Student: The target is an archaeal ArnR1-like winged helix-turn-helix domain-containing protein: MTRSKSPPPSKAAERLMEYLDIIKMAQDQRGKALWYDIYRRAGNQYQTDSMIQYLQDNGLIGGNKEEGYHMTEKGHTWHDILKKHRDLVGVLTRELSGDRRKEW

The starting binder is a nanobody, numbered sequentially rather than by an antibody scheme: EVQLVESGGGLVRAGGSLRLSCAASLRSSSLSIRGMGWFRQDPGKEREFVAAIIWKSGSTSYPDSVKGRFTISKDNARNAVYLQMNNLKPEDTAVYYCAVDAADYDPPFDFDYWGQGTQVTVSS

A model of the two together, with the target as the first chain:
């Protein structure tokens, strides 16, 4: 019997940031992301629809498939927080792990 | 924390139909179903996506190989999904697995929980 585990908290945060990045990259000049443009970046229909449902349920995006999706003010706020957190963790991890080991 | 009970597999002639069923039992009150789906696998090959449904919206997805012939549906009250398979072909022969995407608050992950599988055999 094979089962998958939920991601650890750090991977959950990275996945959320990835999802918000996808919405941002799919937006046109009006700030609207069409479903197909999201799908092309997400890779499959289930992942696209599941991601959209999650983001809508948490108030991070608005809109609908017909008119397109947009990142809400809450969505922008969370995206900024997650990006800053990822940048900080990256710096700390490199210092702790001695990322200079590439020279080895 | 999720148990899946599959049924409905069997032997059928090409052109025939089968209906698979899968019921999910959630052992934790913090878990909720985000979606359920069906996958299939031949021995020695990679698992192939067959159908999925988003629990809240009812949105369905299928690969081209089964589109128009297979239909996934759900029963919210029973936490169950069904796969209606019509116009079956020998190449549909496989072990079919039910899968559940269930989580508490995390962003969608892959399908986390899997059934034991049920054999579908389509004879010429």
């Amino acid at each position: 019997m094979t089962r998958s585990k939920s991601p650890p908290p750090s991977k959950a945060a990275e996945r959320l940031m990835e999802y918000l990045d996808i919405i941002k990259m799919a937006q046109d000049q009006r700030g609207k992301a069409l479903w197909y443009d999201i799908y092309r970046r997400a890779g499959n229909q289930y992942q696209t629809d599941s991601m959209i449902q999650y983001l809508q349920d948490n108030g991070l995006i608005g809109g609908n498939k017909e008119e397109g999706y947009h990142m809400t003010e809450k969505g922008h706020t969370w995206h900024d927080i997650l990006k800053k957190h990822r940048d900080l963790v990256g710096v700390l991890t490199r210092e702790l792990s001695g990322d200079r080991r590439k020279e080895w | 924390e999720v148990q899946l009970v599959e049924s409905g597999g069997g032997l059928v002639r090409a052109g025939g139909s089968l209906r698979l069923s899968c019921a999910a039992s959630l052992r934790s009150s913090s878990l909720s179903i985000r979606g359920m789906g069906w996958f299939r696998q031949d021995p020695g090959k990679e698992r192939e996506f067959v159908a999925a449904i988003i629990w809240k919206s009812g949105s369905t997805s299928y690969p081209d190989s089964v589109k128009g012939r297979f239909t996934i549906s759900k029963d919210n009250a029973r936490n169950a999904v069904y796969l209606q398979m019509n116009n079956l072909k020998p190449e549909d022969t496989a072990v079919y697995y039910c899968a559940v995407d269930a989580a508490d608050y995390d962003p969608p992950f892959d399908f986390d929980y899997w059934g034991q599988g049920t054999q579908v055999t389509v004879s010429s």

How does it sit?

Tutor: All structures and outcomes here are computed rather than measured, with each effect judged by comparing predicted interfaces. CDR2 lies along the target helix running from Gln45 to Asp57. CDR3 reaches that helix too, and sets its Pro107 and Pro108 among the target's Ala12, Arg15, Leu16, Tyr19, Ser50 and Tyr54. Each step is compared with the parent, the best design so far.

Student: The binder's Phe109 rests against the target's Arg15. What does Phe109Trp do?

Tutor: The prediction is essentially unchanged, so the parent stays. Tryptophan keeps that contact and also reaches the target's Lys11, to no evident benefit.

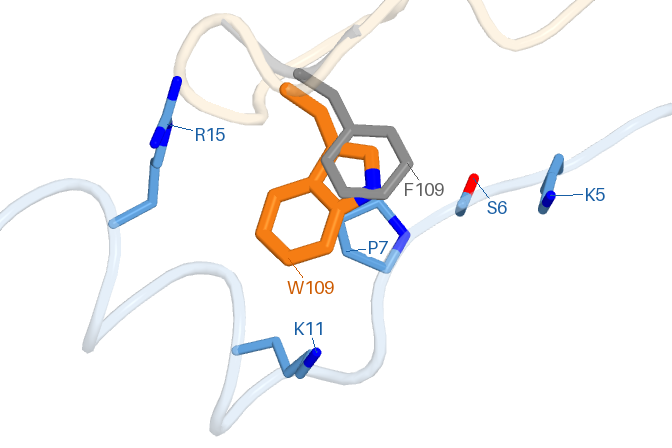
Phe109Trp, with the old side chain gray, the new one orange and target residues, including Lys11 and Arg15, blue. The close-ups each come from a single predicted structure, whose polar contacts are dashed; a bond that most other predictions lack is treated as absent in the text.

Student: Gly35 in CDR1 grazes the target's Tyr46. What about Gly35Asp?

Tutor: A large predicted loss, and the binder can no longer be placed reliably. There may be too little room, or too little water, for a charged side chain beside that ring.

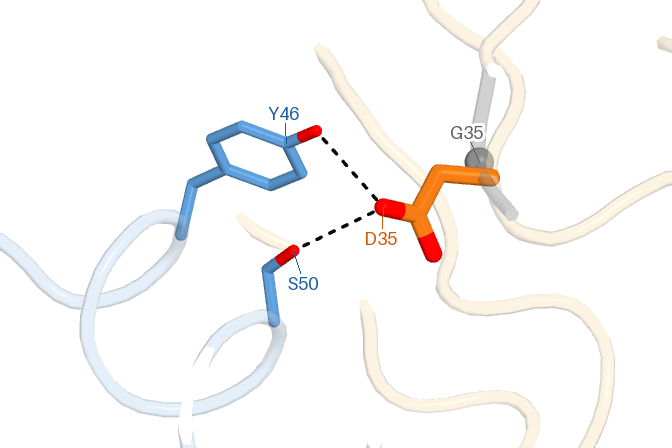
Gly35Asp beside the target's Tyr46 and Ser50.

Student: Ser59 in CDR2 hydrogen-bonds to the target's Asp49. How does Ser59Ala fare?

Tutor: It comes out level and is not kept. Alanine lacks the hydroxyl and only brushes Asp49, so that bond seems dispensable.

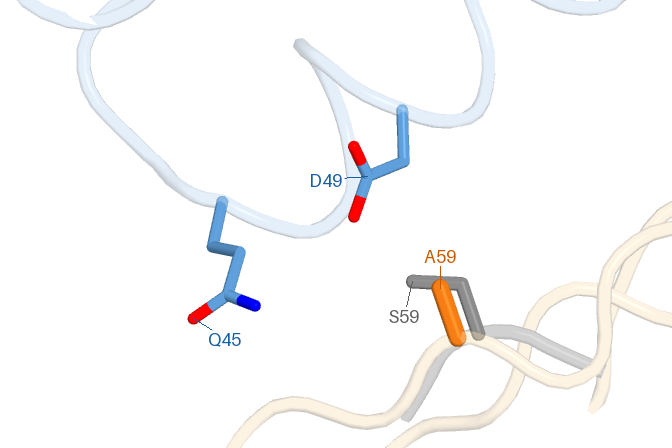
Ser59Ala with the target's Gln45 and Asp49.

Student: And Phe111Ala, where a CDR3 ring leans on the target's Tyr46?

Tutor: That is a predicted loss. The variant's placement is uncertain, but a methyl group probably cannot replace the contact between aromatic rings.

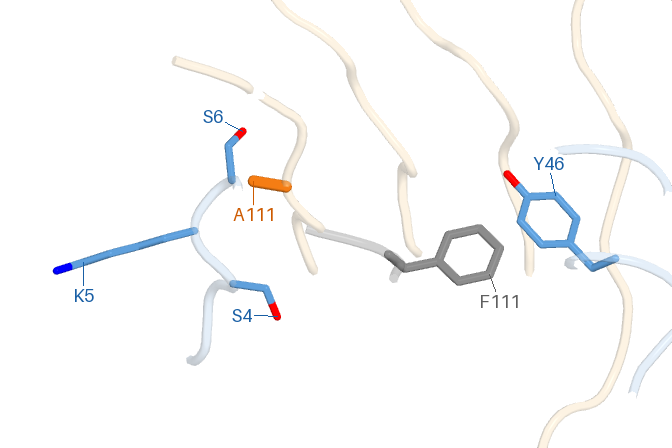
Phe111Ala laid onto the parent's pose, near the target's Ser4, Lys5, Ser6 and Tyr46.

Student: The binder's Ile54 touches the target's Tyr46, Asp49, Ser50 and Gln53, while its Lys56 meets Gln53 and forms a salt bridge with the target's Asp57. What of Ile54Thr + Lys56Ser?

Tutor: The pair gives a predicted loss, with no dependable pose. Less nonpolar surface or the missing positive charge could be responsible; this step cannot separate them.

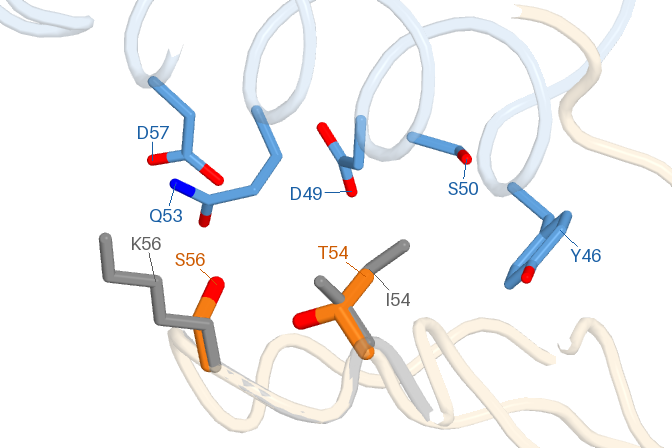
Ile54Thr + Lys56Ser laid onto the parent's pose, with the target's Tyr46, Asp49, Gln53 and Asp57.

Student: Lys56Gln + Ser59Gln replaces the partners of the target's Asp57 and Asp49. What happens?

Tutor: Another predicted loss, and the binding mode is unclear. Glutamine can hydrogen-bond but cannot form a salt bridge, which may matter at 56, though extra length at 59 could also hurt.

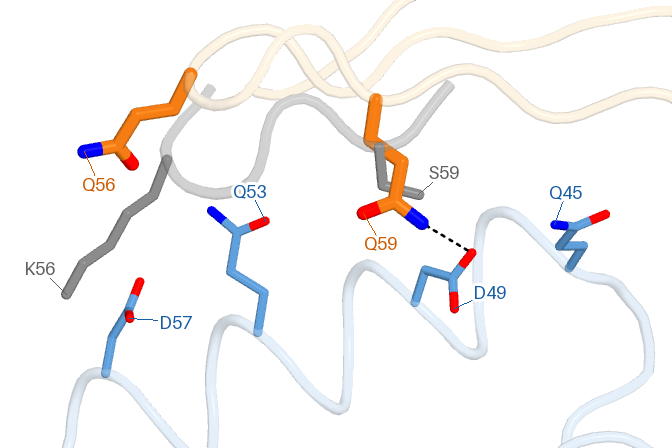
Lys56Gln + Ser59Gln with the target's Gln45, Asp49, Gln53 and Asp57.

Student: Ser61 in CDR2 sits against the target's Gln45. How about Ser61Gly?

Tutor: It brings a predicted loss and leaves no trustworthy pose to inspect. Glycine may give up a useful contact or loosen the backbone.

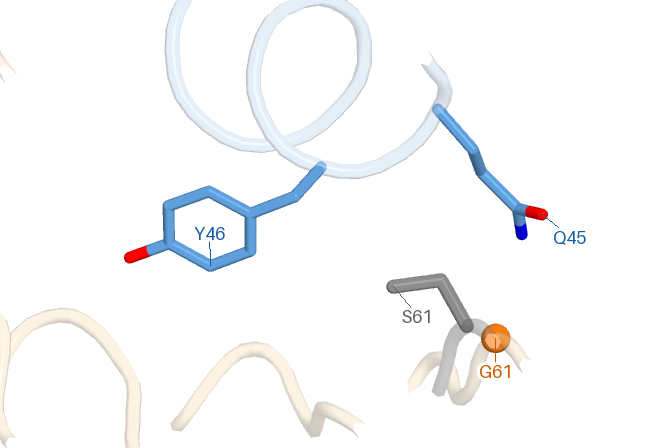
Ser61Gly near the target's Gln45 and Tyr46.

Student: What does Lys56Tyr do alone, opposite the target's Gln53 and Asp57?

Tutor: The predicted loss is large, with the docking unresolved. Every variant lacking this lysine has fared worse, which suggests that its charge matters, and a bulky ring may fit poorly as well.

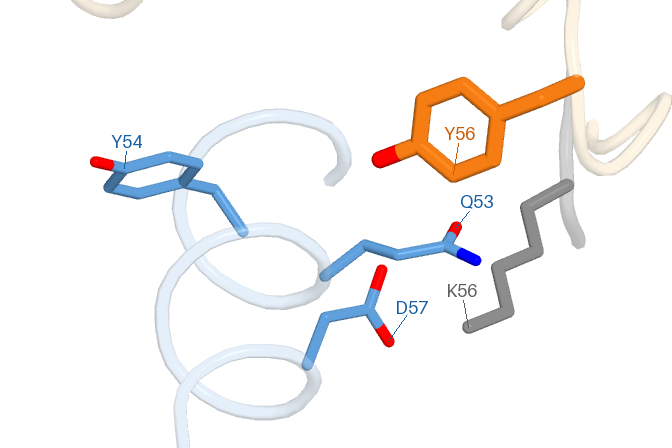
Lys56Tyr with the target's Gln53, Tyr54 and Asp57.

Student: The binder's Pro107 nestles among the target's Ala12, Arg15, Leu16, Tyr19 and Tyr54, and its Phe111 meets the target's Tyr46. What about Pro107Val + Phe111Leu?

Tutor: A predicted loss, without a reliable placement. Both replacements remain nonpolar, so shape probably matters, although neither can be singled out.

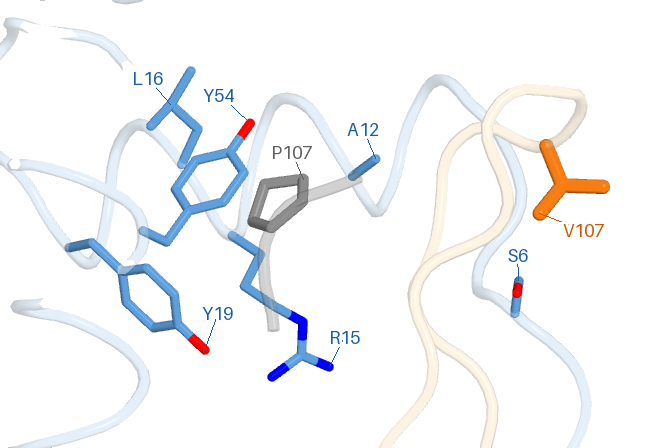
Pro107Val laid onto the parent's pose, among the target's Ala12, Arg15, Leu16, Tyr19 and Tyr54.

Student: Back at the ring beside the target's Arg15, what does Phe109Leu give?

Tutor: No appreciable change. Leucine touches the target's Pro7 as well as Arg15, so an aromatic side chain appears unnecessary here.

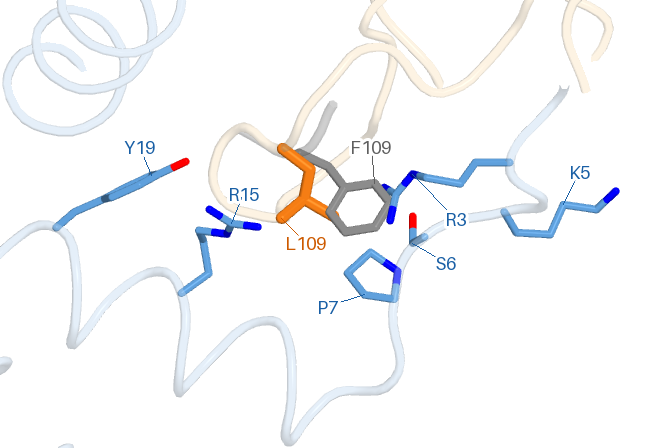
Phe109Leu with target residues including Pro7, Arg15 and Tyr19.

Student: And Phe109Met, at that same contact?

Tutor: Level again, leaving the starting design as the parent. Methionine still lies against the target's Arg15, which seems to accept varied neighbours.

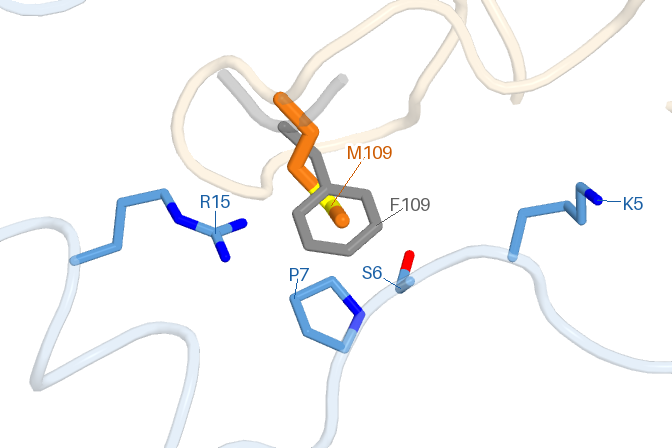
Phe109Met near the target's Lys5, Ser6, Pro7 and Arg15.

Student: Ile54Leu + Phe109Ser changes both that Arg15 neighbour and the residue against the target's Tyr46, Asp49, Ser50 and Gln53. What is the result?

Tutor: A predicted gain, and the pair makes the new parent. Leu54 keeps those contacts except Gln53, and Ser109 still meets Arg15. The binder also gains hydrogen bonds from Ser59 to the target's Gln45 and from Ser61 to the backbone of Tyr46, while its Asp101 settles against that tyrosine. Leucine's different branching may seat CDR2 better, but neither substitution is tested alone.

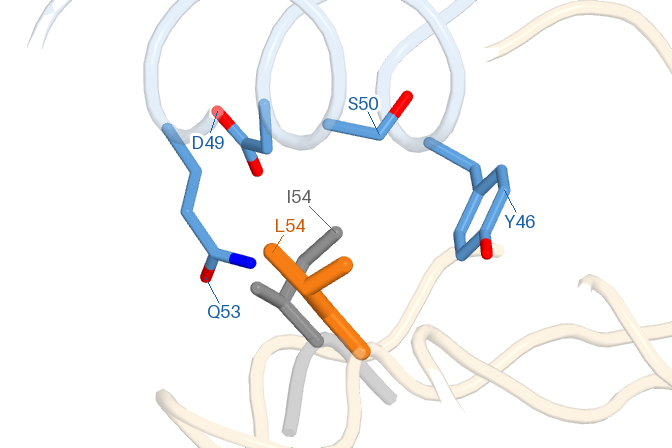
Ile54Leu against the target's Tyr46, Asp49, Ser50 and Gln53.

Student: Tyr105 in CDR3 makes a backbone hydrogen bond to the target's Tyr54. What follows from Tyr105Gly?

Tutor: This yields a predicted gain and is carried forward. The bond survives, since it needs no side chain. The contacts do not explain the gain, though glycine might let the loop bend more comfortably.

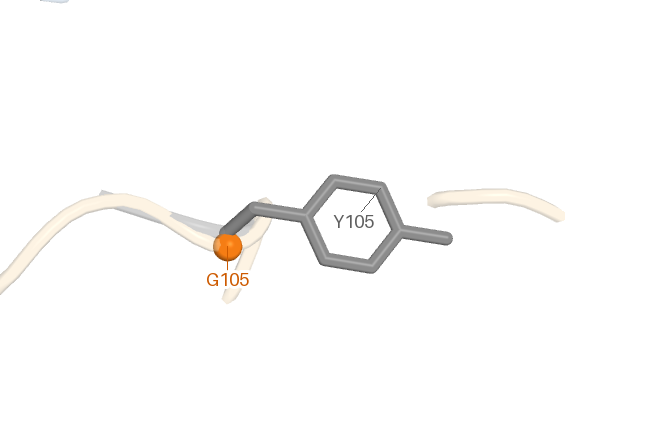
Tyr105Gly, with no target residue close enough to be drawn.

Student: What about Pro107Ile, in the hollow lined by the target's Ala12, Arg15, Leu16, Tyr19 and Tyr54?

Tutor: It is a predicted loss. Isoleucine only skims Ala12 and Tyr54. Despite some new contacts elsewhere, the binder's Gly105 and Pro108 lose their backbone hydrogen bonds to Tyr54 and Tyr19. Proline's ring probably both fills the hollow and shapes the loop.

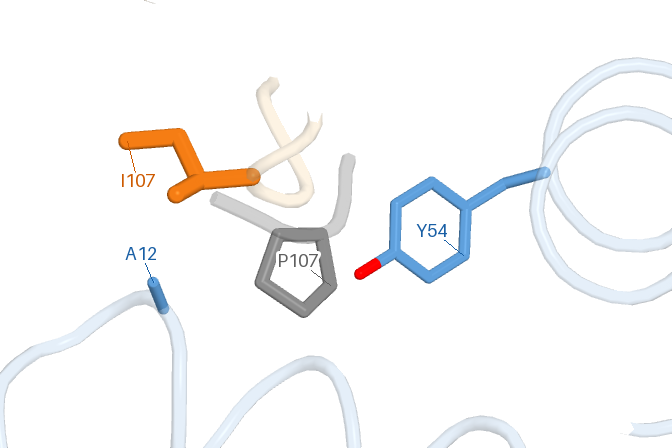
Pro107Ile near the target's Ala12 and Tyr54, with the parent laid onto the new pose.

Student: Besides that bond, Pro108 presses against the target's Tyr19, Ser50 and Tyr54. How does Pro108Lys do?

Tutor: A large loss is predicted. The pose shifts and lysine forms a salt bridge with the target's Glu18, but the binder's Arg34 comes near the target's like-charged Arg15. Gly105 loses its bond, and Pro107 leaves the target's Leu16. The new charge pair apparently cannot make up for the disrupted fit.

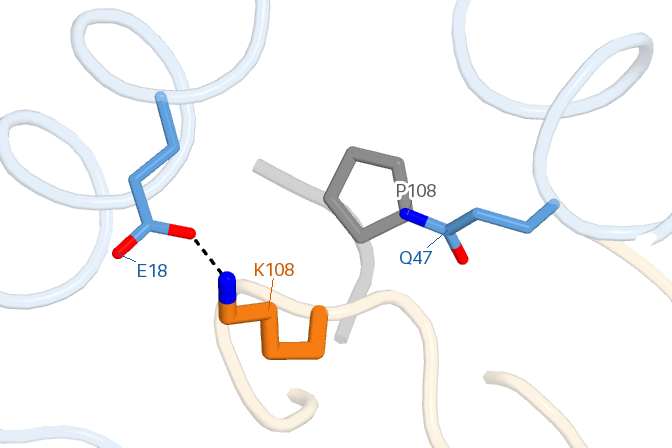
Pro108Lys near the target's Glu18 and Gln47, with the parent laid onto the new pose.

Student: Asp106 in CDR3 only lightly contacts the target's Ser6, Pro7, Ala12 and Tyr54. And Asp106Ile?

Tutor: That too is a large predicted loss. Isoleucine sits more closely on Pro7 and Ala12, yet the bond from the binder's Gly105 to Tyr54 disappears. Aspartate may support a turn that the branched isoleucine distorts.

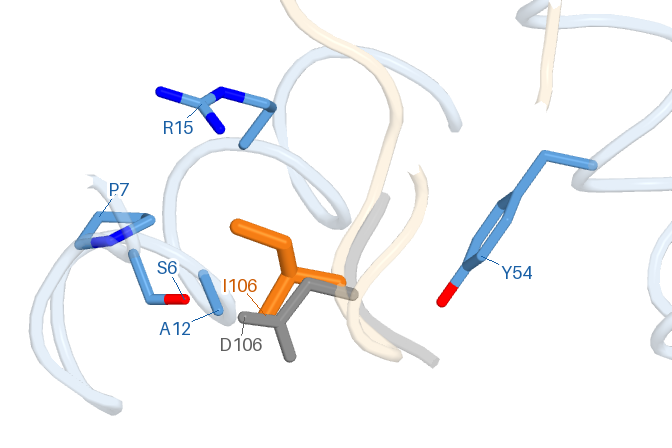
Asp106Ile with the target's Ser6, Pro7, Ala12, Arg15 and Tyr54.

Student: In the parent, Ser61 hydrogen-bonds to the backbone of the target's Tyr46. What does Ser61Tyr do?

Tutor: It produces a predicted gain and is kept. Tyrosine spreads over the target's Gln45, Tyr46 and Asp49, and hydrogen-bonds to Asp49. The pose shifts, and the binder's Ser59, Thr60 and Asp104 lose hydrogen bonds to the target's Asp49, Gln45 and Ser6, respectively. A broad ring with a polar tip plausibly outweighs them.

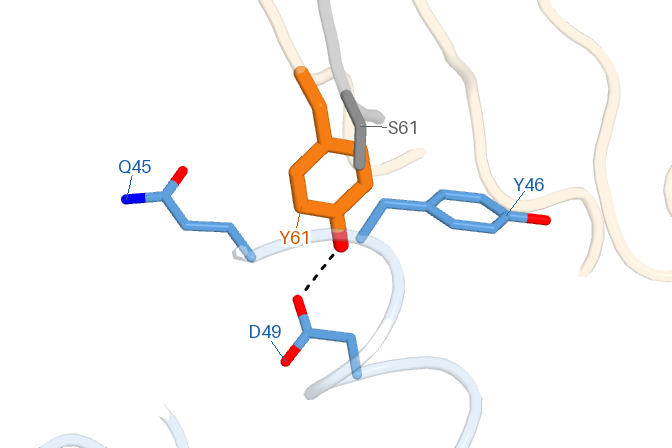
Ser61Tyr against the target's Gln45, Tyr46 and Asp49.

Student: Which design is best overall?

Tutor: The one carrying Ile54Leu + Ser61Tyr + Tyr105Gly + Phe109Ser. It shows a large predicted gain over the start, although confidence in its modelled interface is only moderate.

Its sequence is: EVQLVESGGGLVRAGGSLRLSCAASLRSSSLSIRGMGWFRQDPGKEREFVAAILWKSGSTYYPDSVKGRFTISKDNARNAVYLQMNNLKPEDTAVYYCAVDAADGDPPSDFDYWGQGTQVTVSS

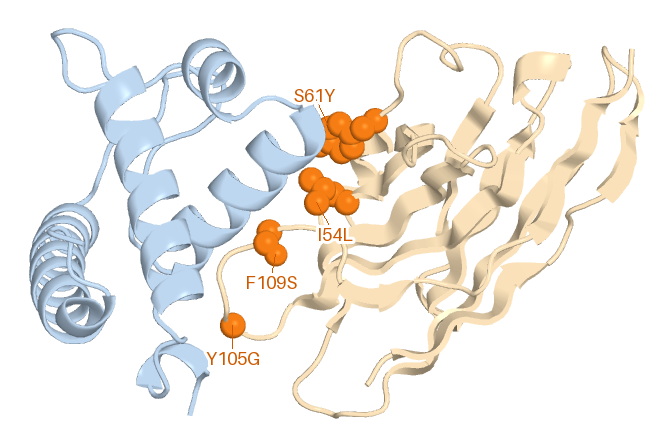
The final complex, with the target pale blue, the binder pale orange and side chains that differ from the start as orange spheres.

Student: So what does this target want from a binder?

Tutor: The predictions favor surrounding the target's Tyr46 with the binder's small Ala52, nonpolar Leu54, aromatic Tyr61 and Phe111, and hydrogen-bonding Asp101. Along the same helix, they favor a hydrogen bond from Tyr61 to the target's Asp49 and a positive Lys56 opposite the target's Asp57.

In CDR3, they favor Gly105, Asp106, Pro107 and Pro108, a stretch that fits compact rings against the target and offers backbone hydrogen bonds to its Tyr19 and Tyr54. Binder position 109 tolerates varied side chains, and 59 can do without its hydroxyl.

They disfavor aspartate at binder position 35, glycine at 61, alanine at 111, and replacing Lys56 or either proline. Extra nonpolar contact or a new salt bridge looks like a poor trade when it costs CDR3 its backbone hydrogen bonds to the target.